The surface that the binder covered consisted of a helix, a neighboring strand and the loops around them. It belonged to a polymerase beta nucleotidyltransferase domain-containing protein from Bacillus, and the binder was a helical miniprotein of 92 residues.

Target sequence: MQKHEKELRYIQTRLLNTPFVKVAYIFGSHARKEATSSSDYDIAIETTHISVGEFQWLWFQLMEELDGTGKVDAVHLNTLSNSELKRHILREGKLFAQRI

Starting binder: SLIEELEKEMKEVKKLEKKLEKIVENKELSKEEKKDLQAVLSFSKMLLKMAEKAIEKAKKNPSEENEKKLKKYIRLLKYDKKFLQRLIDEFQ

Co-folded model of the target and the binder:
């Protein structure tokens, strides 16, 4: 898991240095079949008020920076209206990054 | 091939773009929601254009660097596809 650990640490560092990120959680990749069918890592990210497009741009930049060997998927926690997935993430997610 | 795989992912993203465009046109959305979804669509269209350019470059100059770019865009389009599908599910 050393390769995936390096990718996760890189993402963690980038999120900690991104002003509009509040908190991020890692949760199970198959907790939501539709959302995570092709990913080994699922990250839920809560932000301050930003548009869905701004979140998409952040994620695009992160994926551009990574060597393309890892499989990481992100969910913008703020845009989830499905309380079942959101509740699952908040209940079972592991704190991954937190900003002040 | 990588080009064929990337073209497949581009097709799938275009299908989801059409679905989201219909939602934007047919659903009563707030002005803010409409602006947000239109920005997402614009980003996806830009990503497709970049993928298309990567294919063009790889056809002209097969190289390890250009193959690496194709792999990167395949990954990015797979992420965009999931992102679009989640939005469709949220606003449908």
């Amino acid at each position: 898991m050393q390769k995936h650990e390096k990718e996760l640490r890189y993402i963690q560092t980038r999120l900690l240095n991104t002003p509009f990120v509040k908190v991020a959680y890692i949760f199970g990749s198959h907790a939501r079949k539709e959302a995570t069918s092709s990913s080994d890592y699922d990250i839920a990210i809560e932000t301050t008020h930003i548009s869905v497009g701004e979140f998409q741009w952040l994620w695009f930049q992160l994926m551009e920076e990574l060597d393309g060997t890892g499989k990481v998927d992100a969910v913008h926690l703020n845009t989830l209206s499905n309380s079942e997935l959101k509740r699952h993430i908040l209940r079972e997610g592991k704190l991954f990054a937190q900003r002040i | 091939s990588l080009i064929e795989e990337l073209e497949k992912e581009m097709k799938e993203v275009k299908k989801l773009e059409k679905k989201l465009e219909k939602i934007v046109e047919n659903k009563e959305l707030s002005k803010e929601e409409k602006k947000d979804l239109q920005a997402v669509l614009s980003f996806s269209k830009m990503l497709l254009k970049m993928a298309e350019k990567a294919i063009e470059k790889a056809k002209k100059n097969p190289s390890e660097e250009n193959e690496k770019k194709l792999k990167k865009y395949i990954r990015l389009l797979k992420y965009d596809k999931k992102f679009l599908q989640r939005l469709i599910d949220e606003f449908q």

Every structure here, and every gain, loss or tie, was estimated by computation rather than measured. Each step mutated the best design so far, and position numbers refer to the binder.

## Step 1: position 47

The first mutation was L to R at position 47, in helix 2. The starting design had no reliable placement on the target, so the leucine's partners were unknown. If tested, the variant should come out level with the start. It also lacked a dependable pose, leaving nothing to interpret, and leucine stayed.

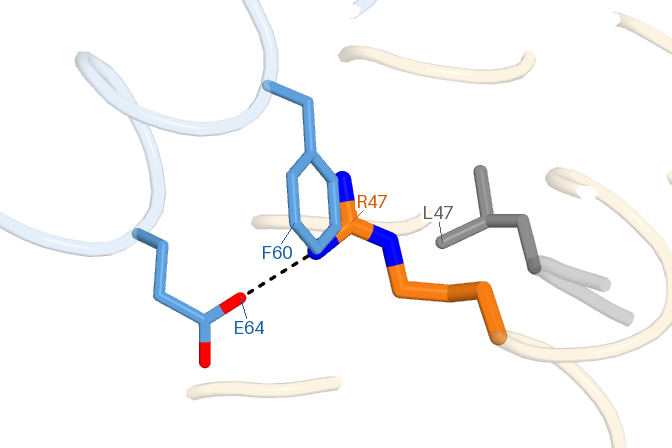
L to R at position 47 is shown near target F60 and E64, with the old side chain gray, the new one orange and target residues blue. Only one of the repeated predictions is pictured each time, with dashes for its possible hydrogen bonds; some don't hold up in repeat predictions, and the text doesn't count them.

## Step 2: position 75

In helix 3 of the still unplaced binder, the mutation was R to I at position 75. Following this change, predicted binding was enhanced, and isoleucine was carried forward. A defined pose appeared, with I75 grazing target G68 and G70. Such light contact explained little; removing a long, positive side chain beside this loop may have mattered more.

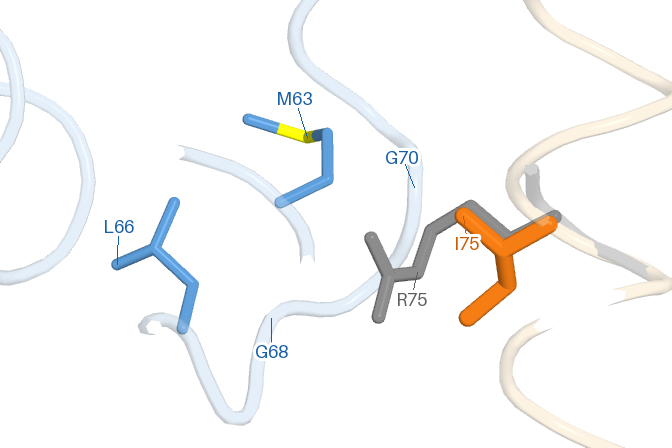
R to I at position 75 is shown with target M63, L66, G68 and G70.

## Step 3: position 31

K to Q at position 31 replaced a helix 2 lysine with no lasting target contact. In predicted standing, the variant matched the best design so far and was not kept. Glutamine made no steady contact either, although binder R86 gained a hydrogen bond to the backbone of target A74.

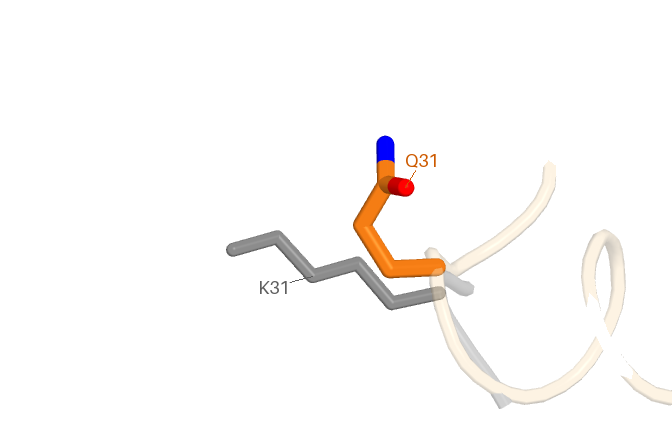
K to Q at position 31 is shown as an overlay, with no target residue nearby.

## Step 4: positions 40, 75 and 86

This step combined V to Q at position 40, I to V at position 75 and R to K at position 86. The old valine rested against target V52 and Q56, and the isoleucine skimmed the glycine loop. The arginine formed salt bridges with target D42 and D73 and lay against target V75.

Per the model, binding moved sharply downward, and the set was dropped. The pose became uncertain. A polar group beside target V52 was a plausible cause, but no mutation could be singled out.

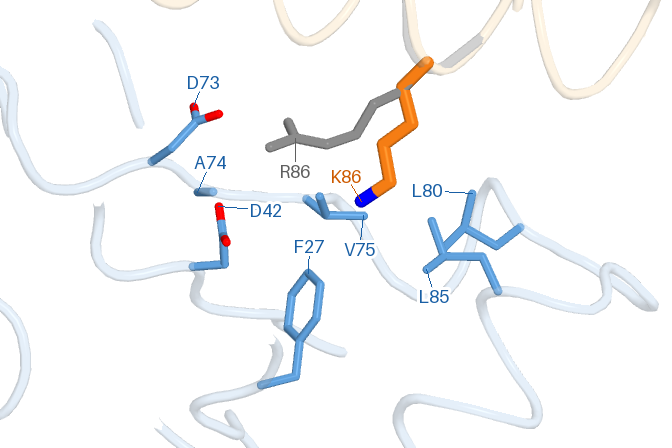
R to K at position 86 is overlaid near target D42, D73 and V75.

## Step 5: positions 40, 83 and 91

The mutations were V to A at position 40, F to Y at position 83 and F to L at position 91. Binder V40 and F83 shared target V52 and Q56, F83 also met target F55, and F91 had no regular partner.

If tested, this set should come out far behind the best design so far. It lost its defined pose and was discarded. Shrinking the valine or adding a hydroxyl to the ring could each have disturbed the shared nonpolar patch.

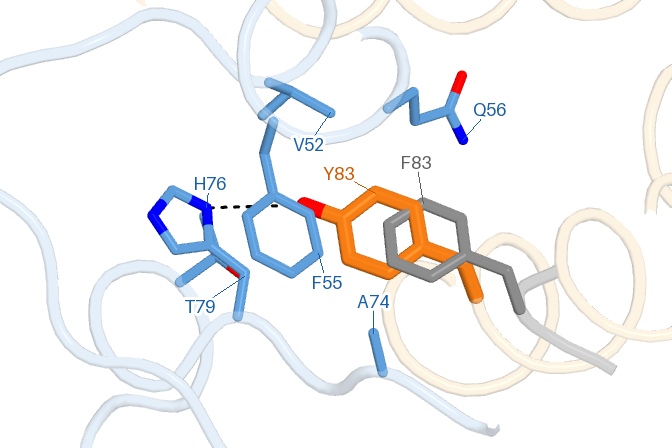
F to Y at position 83 is shown with target V52, F55, Q56 and H76.

## Step 6: positions 76, 79 and 86

Helix 3 received L to M at position 76, Y to W at position 79 and R to Q at position 86. The leucine touched target F60 and M63. The tyrosine lay against target M63, G70, V72 and D73, hydrogen bonding to the V72 backbone, while the arginine held its salt bridges.

Following these mutations, predicted binding was enhanced, and all three were carried forward. Binder M76 reached target E64 as well, and Q86 gave up the salt bridges and met target L80. W79 settled against target F55, Q56 and W59 and hydrogen bonded to the A74 backbone. Elsewhere, binder S44 gained a hydrogen bond to target Q56. Tryptophan's broad ring and NH donor seemed suited to this aromatic site, but the credit belonged to the whole set.

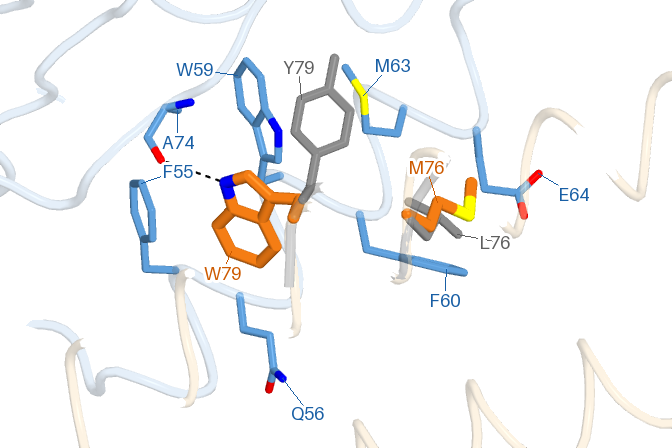
Y to W at position 79 and L to M at position 76 are shown with target F55, Q56, W59, F60 and M63.

## Step 7: position 36

D to E at position 36 lengthened a helix 2 side chain that just brushed target S51 and V52. The variant was predicted to underperform the best design so far, so aspartate stayed. Glutamate made fuller contact with target V52, but binder S44 lost its hydrogen bond to target Q56. The extra length may have nudged helix 2 out of place.

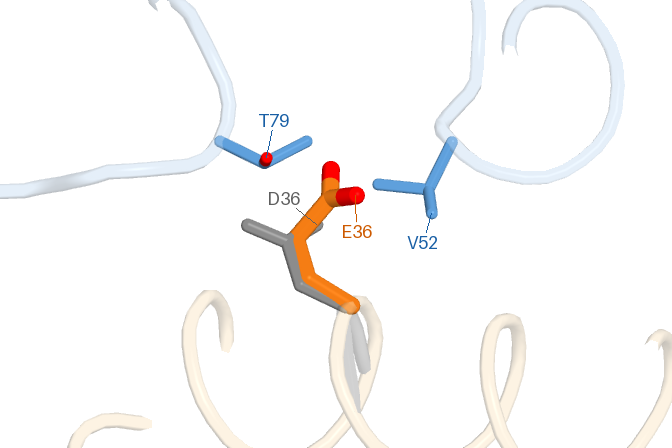
D to E at position 36 is overlaid near target V52 and T79.

## Step 8: positions 32, 36 and 75

This set comprised E to W at position 32, D to W at position 36 and I to M at position 75. The glutamate had no steady partner, the aspartate lightly touched target S51 and V52, and the isoleucine leaned on target G70.

Per the model, binding moved steeply downward, and the set was rejected. No reliable placement remained. Crowding at position 36 would fit the previous step, though the other mutations may have contributed.

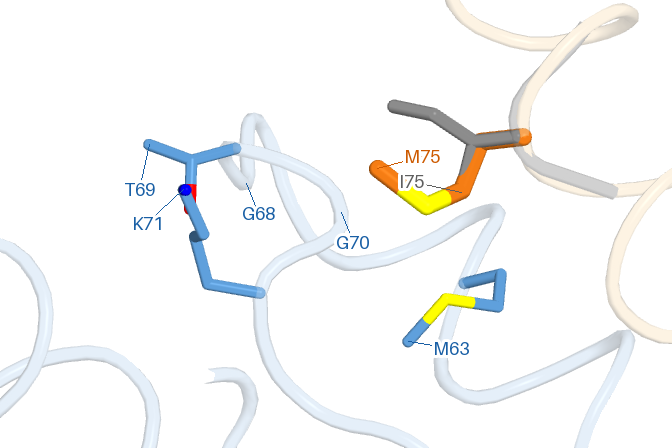
I to M at position 75 is overlaid near target M63, G68, T69 and G70.

## Step 9: position 76

M to F at position 76 replaced the methionine lying against target F60, M63 and E64. If tested, it should come out level with the best design so far. The ring kept the same partners, suggesting that either large nonpolar group could cover this patch. Methionine stayed.

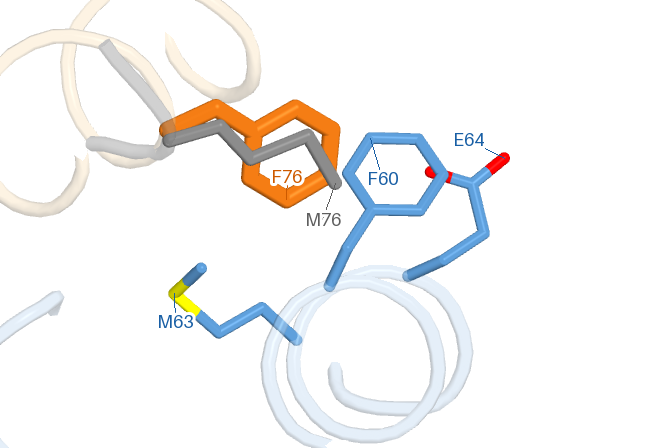
M to F at position 76 is shown with target F60, M63 and E64.

## Step 10: position 43

F to V at position 43 removed a helix 2 ring that contacted target Q56, W57 and F60. Following the mutation, predicted binding was essentially unaltered, and phenylalanine stayed. Valine no longer reached target W57, but binder W79 and D80 gained contact with target F60, perhaps in compensation.

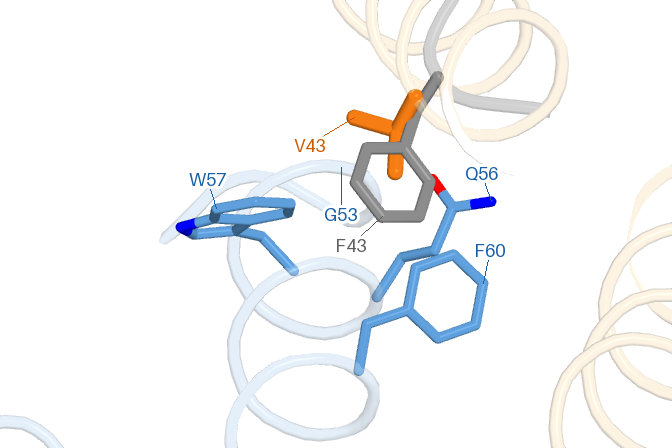
F to V at position 43 is shown with target Q56, W57 and F60.

## Step 11: position 47

L to I at position 47 altered a side chain that now sat against target F60. The variant was predicted to match the best design so far and was not adopted. Isoleucine, equally large and similarly nonpolar, preserved that contact, so exact branching appeared unimportant.

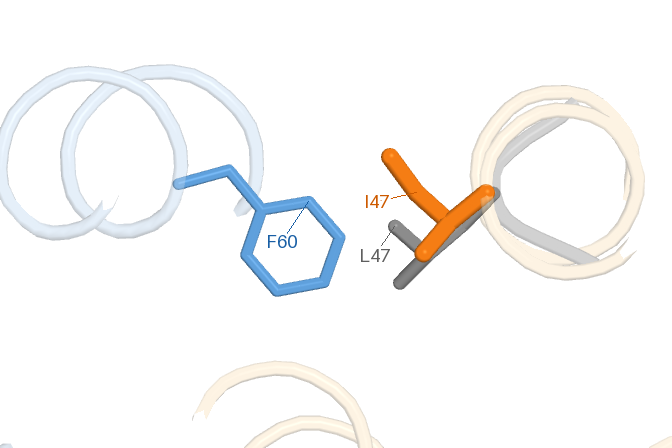
L to I at position 47 is shown with target F60.

## Step 12: position 76

M to A at position 76 trimmed the side chain spanning target F60, M63 and E64. Per the model, binding moved downward, so methionine was retained. Alanine touched only target W59, and the hydrogen bond from binder S44 to target Q56 disappeared. Since phenylalanine had been tolerated, the likely requirement was nonpolar bulk.

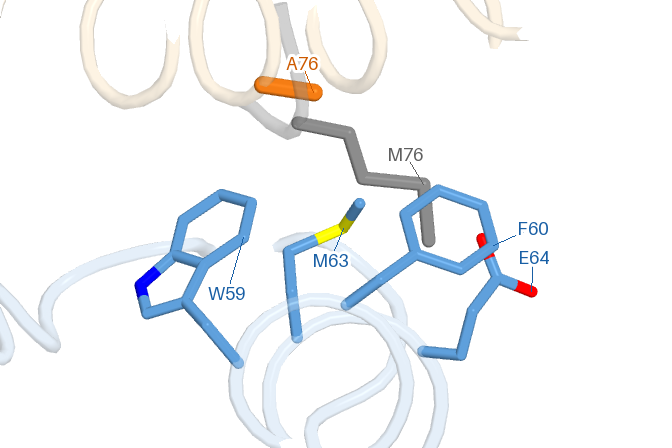
M to A at position 76 is shown with target W59, F60, M63 and E64.

## Step 13: position 90

Near the end of helix 3, E to Y at position 90 replaced a glutamate that hydrogen bonded to the side chain and backbone of target S81. If tested, it should come out far ahead of the best design so far, and it was carried forward.

Tyrosine lay against target I50 and T79, while binder D36 gained hydrogen bonds to the backbone of target V52 and G53. Exposed hydrogen bonds compete with water, so exchanging them for buried nonpolar surface probably helped, and may have seated helix 2 better too.

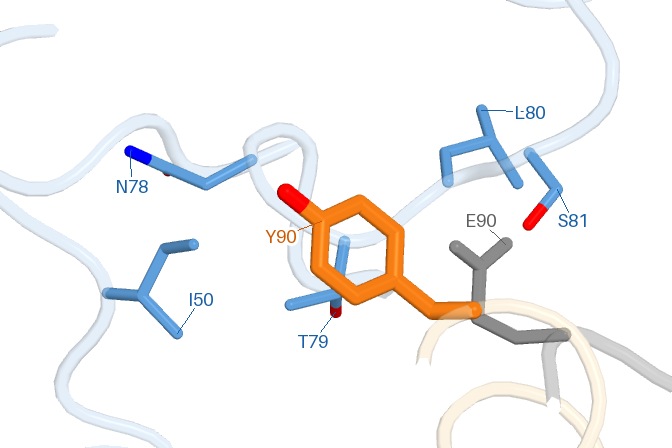
E to Y at position 90 is shown with target I50, T79 and S81.

## Step 14: positions 72, 75 and 82

The mutations were K to H at position 72, I to E at position 75 and K to M at position 82. The lysines formed salt bridges with target E64 and D73, respectively, and the isoleucine touched target T69.

Following these changes, predicted binding was about the same, and none was kept. Binder H72 met target M63 and hydrogen bonded to E64, binder E75 formed a salt bridge with target K71, and binder M82 grazed target A74. Gains may have offset losses, or these charge pairs may have mattered little.

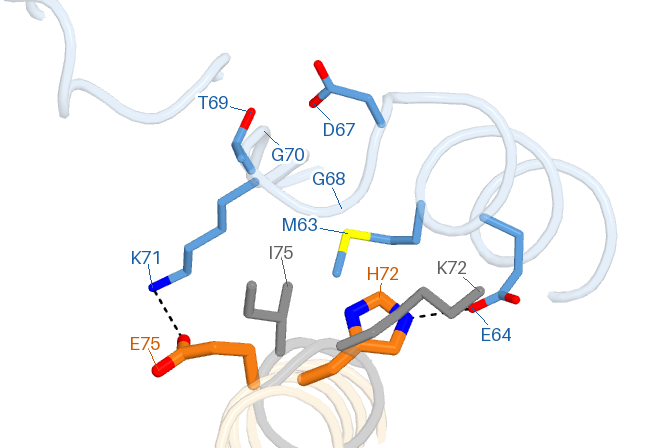
I to E at position 75 and K to H at position 72 are shown with target M63, E64, T69 and K71.

## Step 15: position 75

I to N at position 75 put an amide in place of the side chain touching target T69. Its predicted standing matched the best design so far, and isoleucine stayed. Asparagine hydrogen bonded to the backbone of target G68. The site evidently did not require a nonpolar residue, consistent with the gain in step 2 coming from arginine's removal.

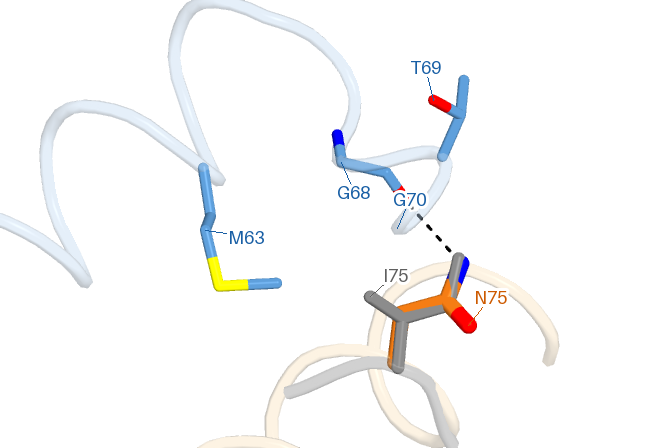
I to N at position 75 is shown with target G68, T69 and G70.

## Step 16: position 8

K to Q at position 8 changed a helix 1 residue with no steady target partner. Per the model, binding moved neither up nor down, and lysine stayed. Glutamine also remained off the interface; a new salt bridge between binder K72 and target D67 brought no evident benefit.

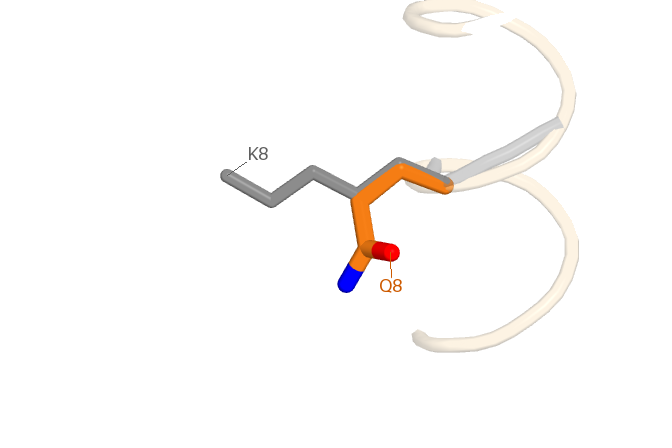
K to Q at position 8 is shown with no target residue nearby.

## Step 17: position 40

V to K at position 40 replaced the valine nestled against target V52 and Q56. If tested, it should come out far behind the best design so far. The pose was lost and the mutation dropped. Lysine probably forced length and charge into a snug site. The sets carrying glutamine or alanine here had also lost their poses, but only this step isolated the position.

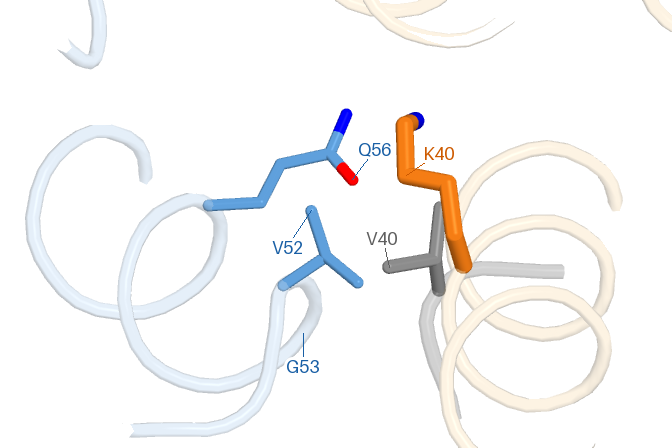
V to K at position 40 is shown with target V52, G53 and Q56.

## Step 18: position 36

D to E at position 36 was tried again, now that the aspartate contacted target S51 and V52 and hydrogen bonded to the V52 and G53 backbone. Following the mutation, predicted binding was reduced, so aspartate stayed. Glutamate touched only target S51, and binder Y90 lost target I50. The longer side chain probably overshot the backbone groups at the start of the target helix.

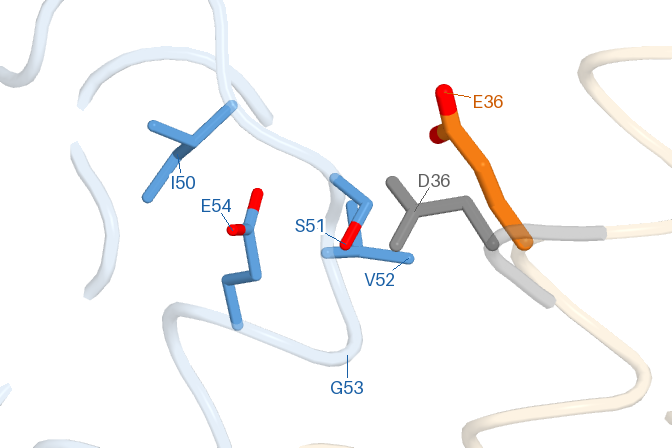
D to E at position 36 is shown with target I50, S51, V52 and G53.

## Step 19: position 37

L to F at position 37 enlarged a helix 2 residue that scarcely reached target V52. The variant was predicted to underperform the best design so far by a wide margin and was discarded. The ring pressed against target V52, while binder Y90 lost contact with target I50. The added bulk may have wedged that end of the interface open.

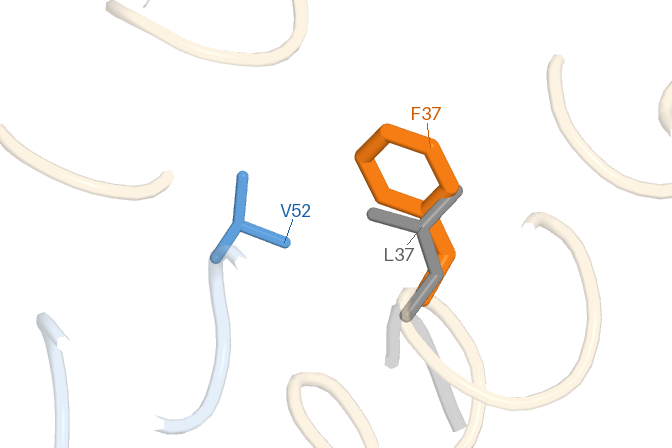
L to F at position 37 is shown with target V52.

## What the predictions favored

The overall best design came from step 13, with a confidently modelled interface and far better predicted binding than the start. It carried R to I at position 75, L to M at position 76, Y to W at position 79, R to Q at position 86 and E to Y at position 90.

Final binder: SLIEELEKEMKEVKKLEKKLEKIVENKELSKEEKKDLQAVLSFSKMLLKMAEKAIEKAKKNPSEENEKKLKKYIIMLKWDKKFLQQLIDYFQ

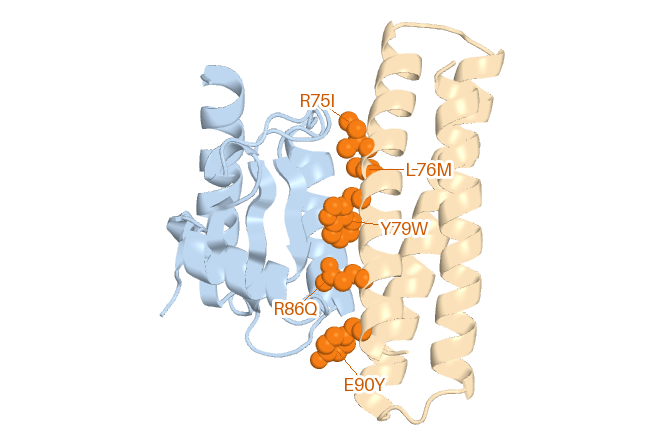
The final complex shows the target in pale blue, the binder in pale orange and the side chains that differ from the start as orange spheres.

The predictions favored nonpolar coverage of the target helix by binder helices 2 and 3. Position 76 needed a large nonpolar side chain over target F60 and M63, and position 90 did much better with tyrosine against target I50 and T79. Binder W79 and F83 covered target F55 and its neighbors, and Q86 hydrogen bonded to target H76 and T79, though these positions were never varied alone. Positions 43, 47 and 75 allowed some freedom.

Around target V52, the predictions favored a precise fit: a short aspartate at position 36, leucine at 37 and a compact valine at 40. They argued against extra length, bulk or new charge in that cluster, against a tiny side chain at position 76, and against the original arginine at position 75.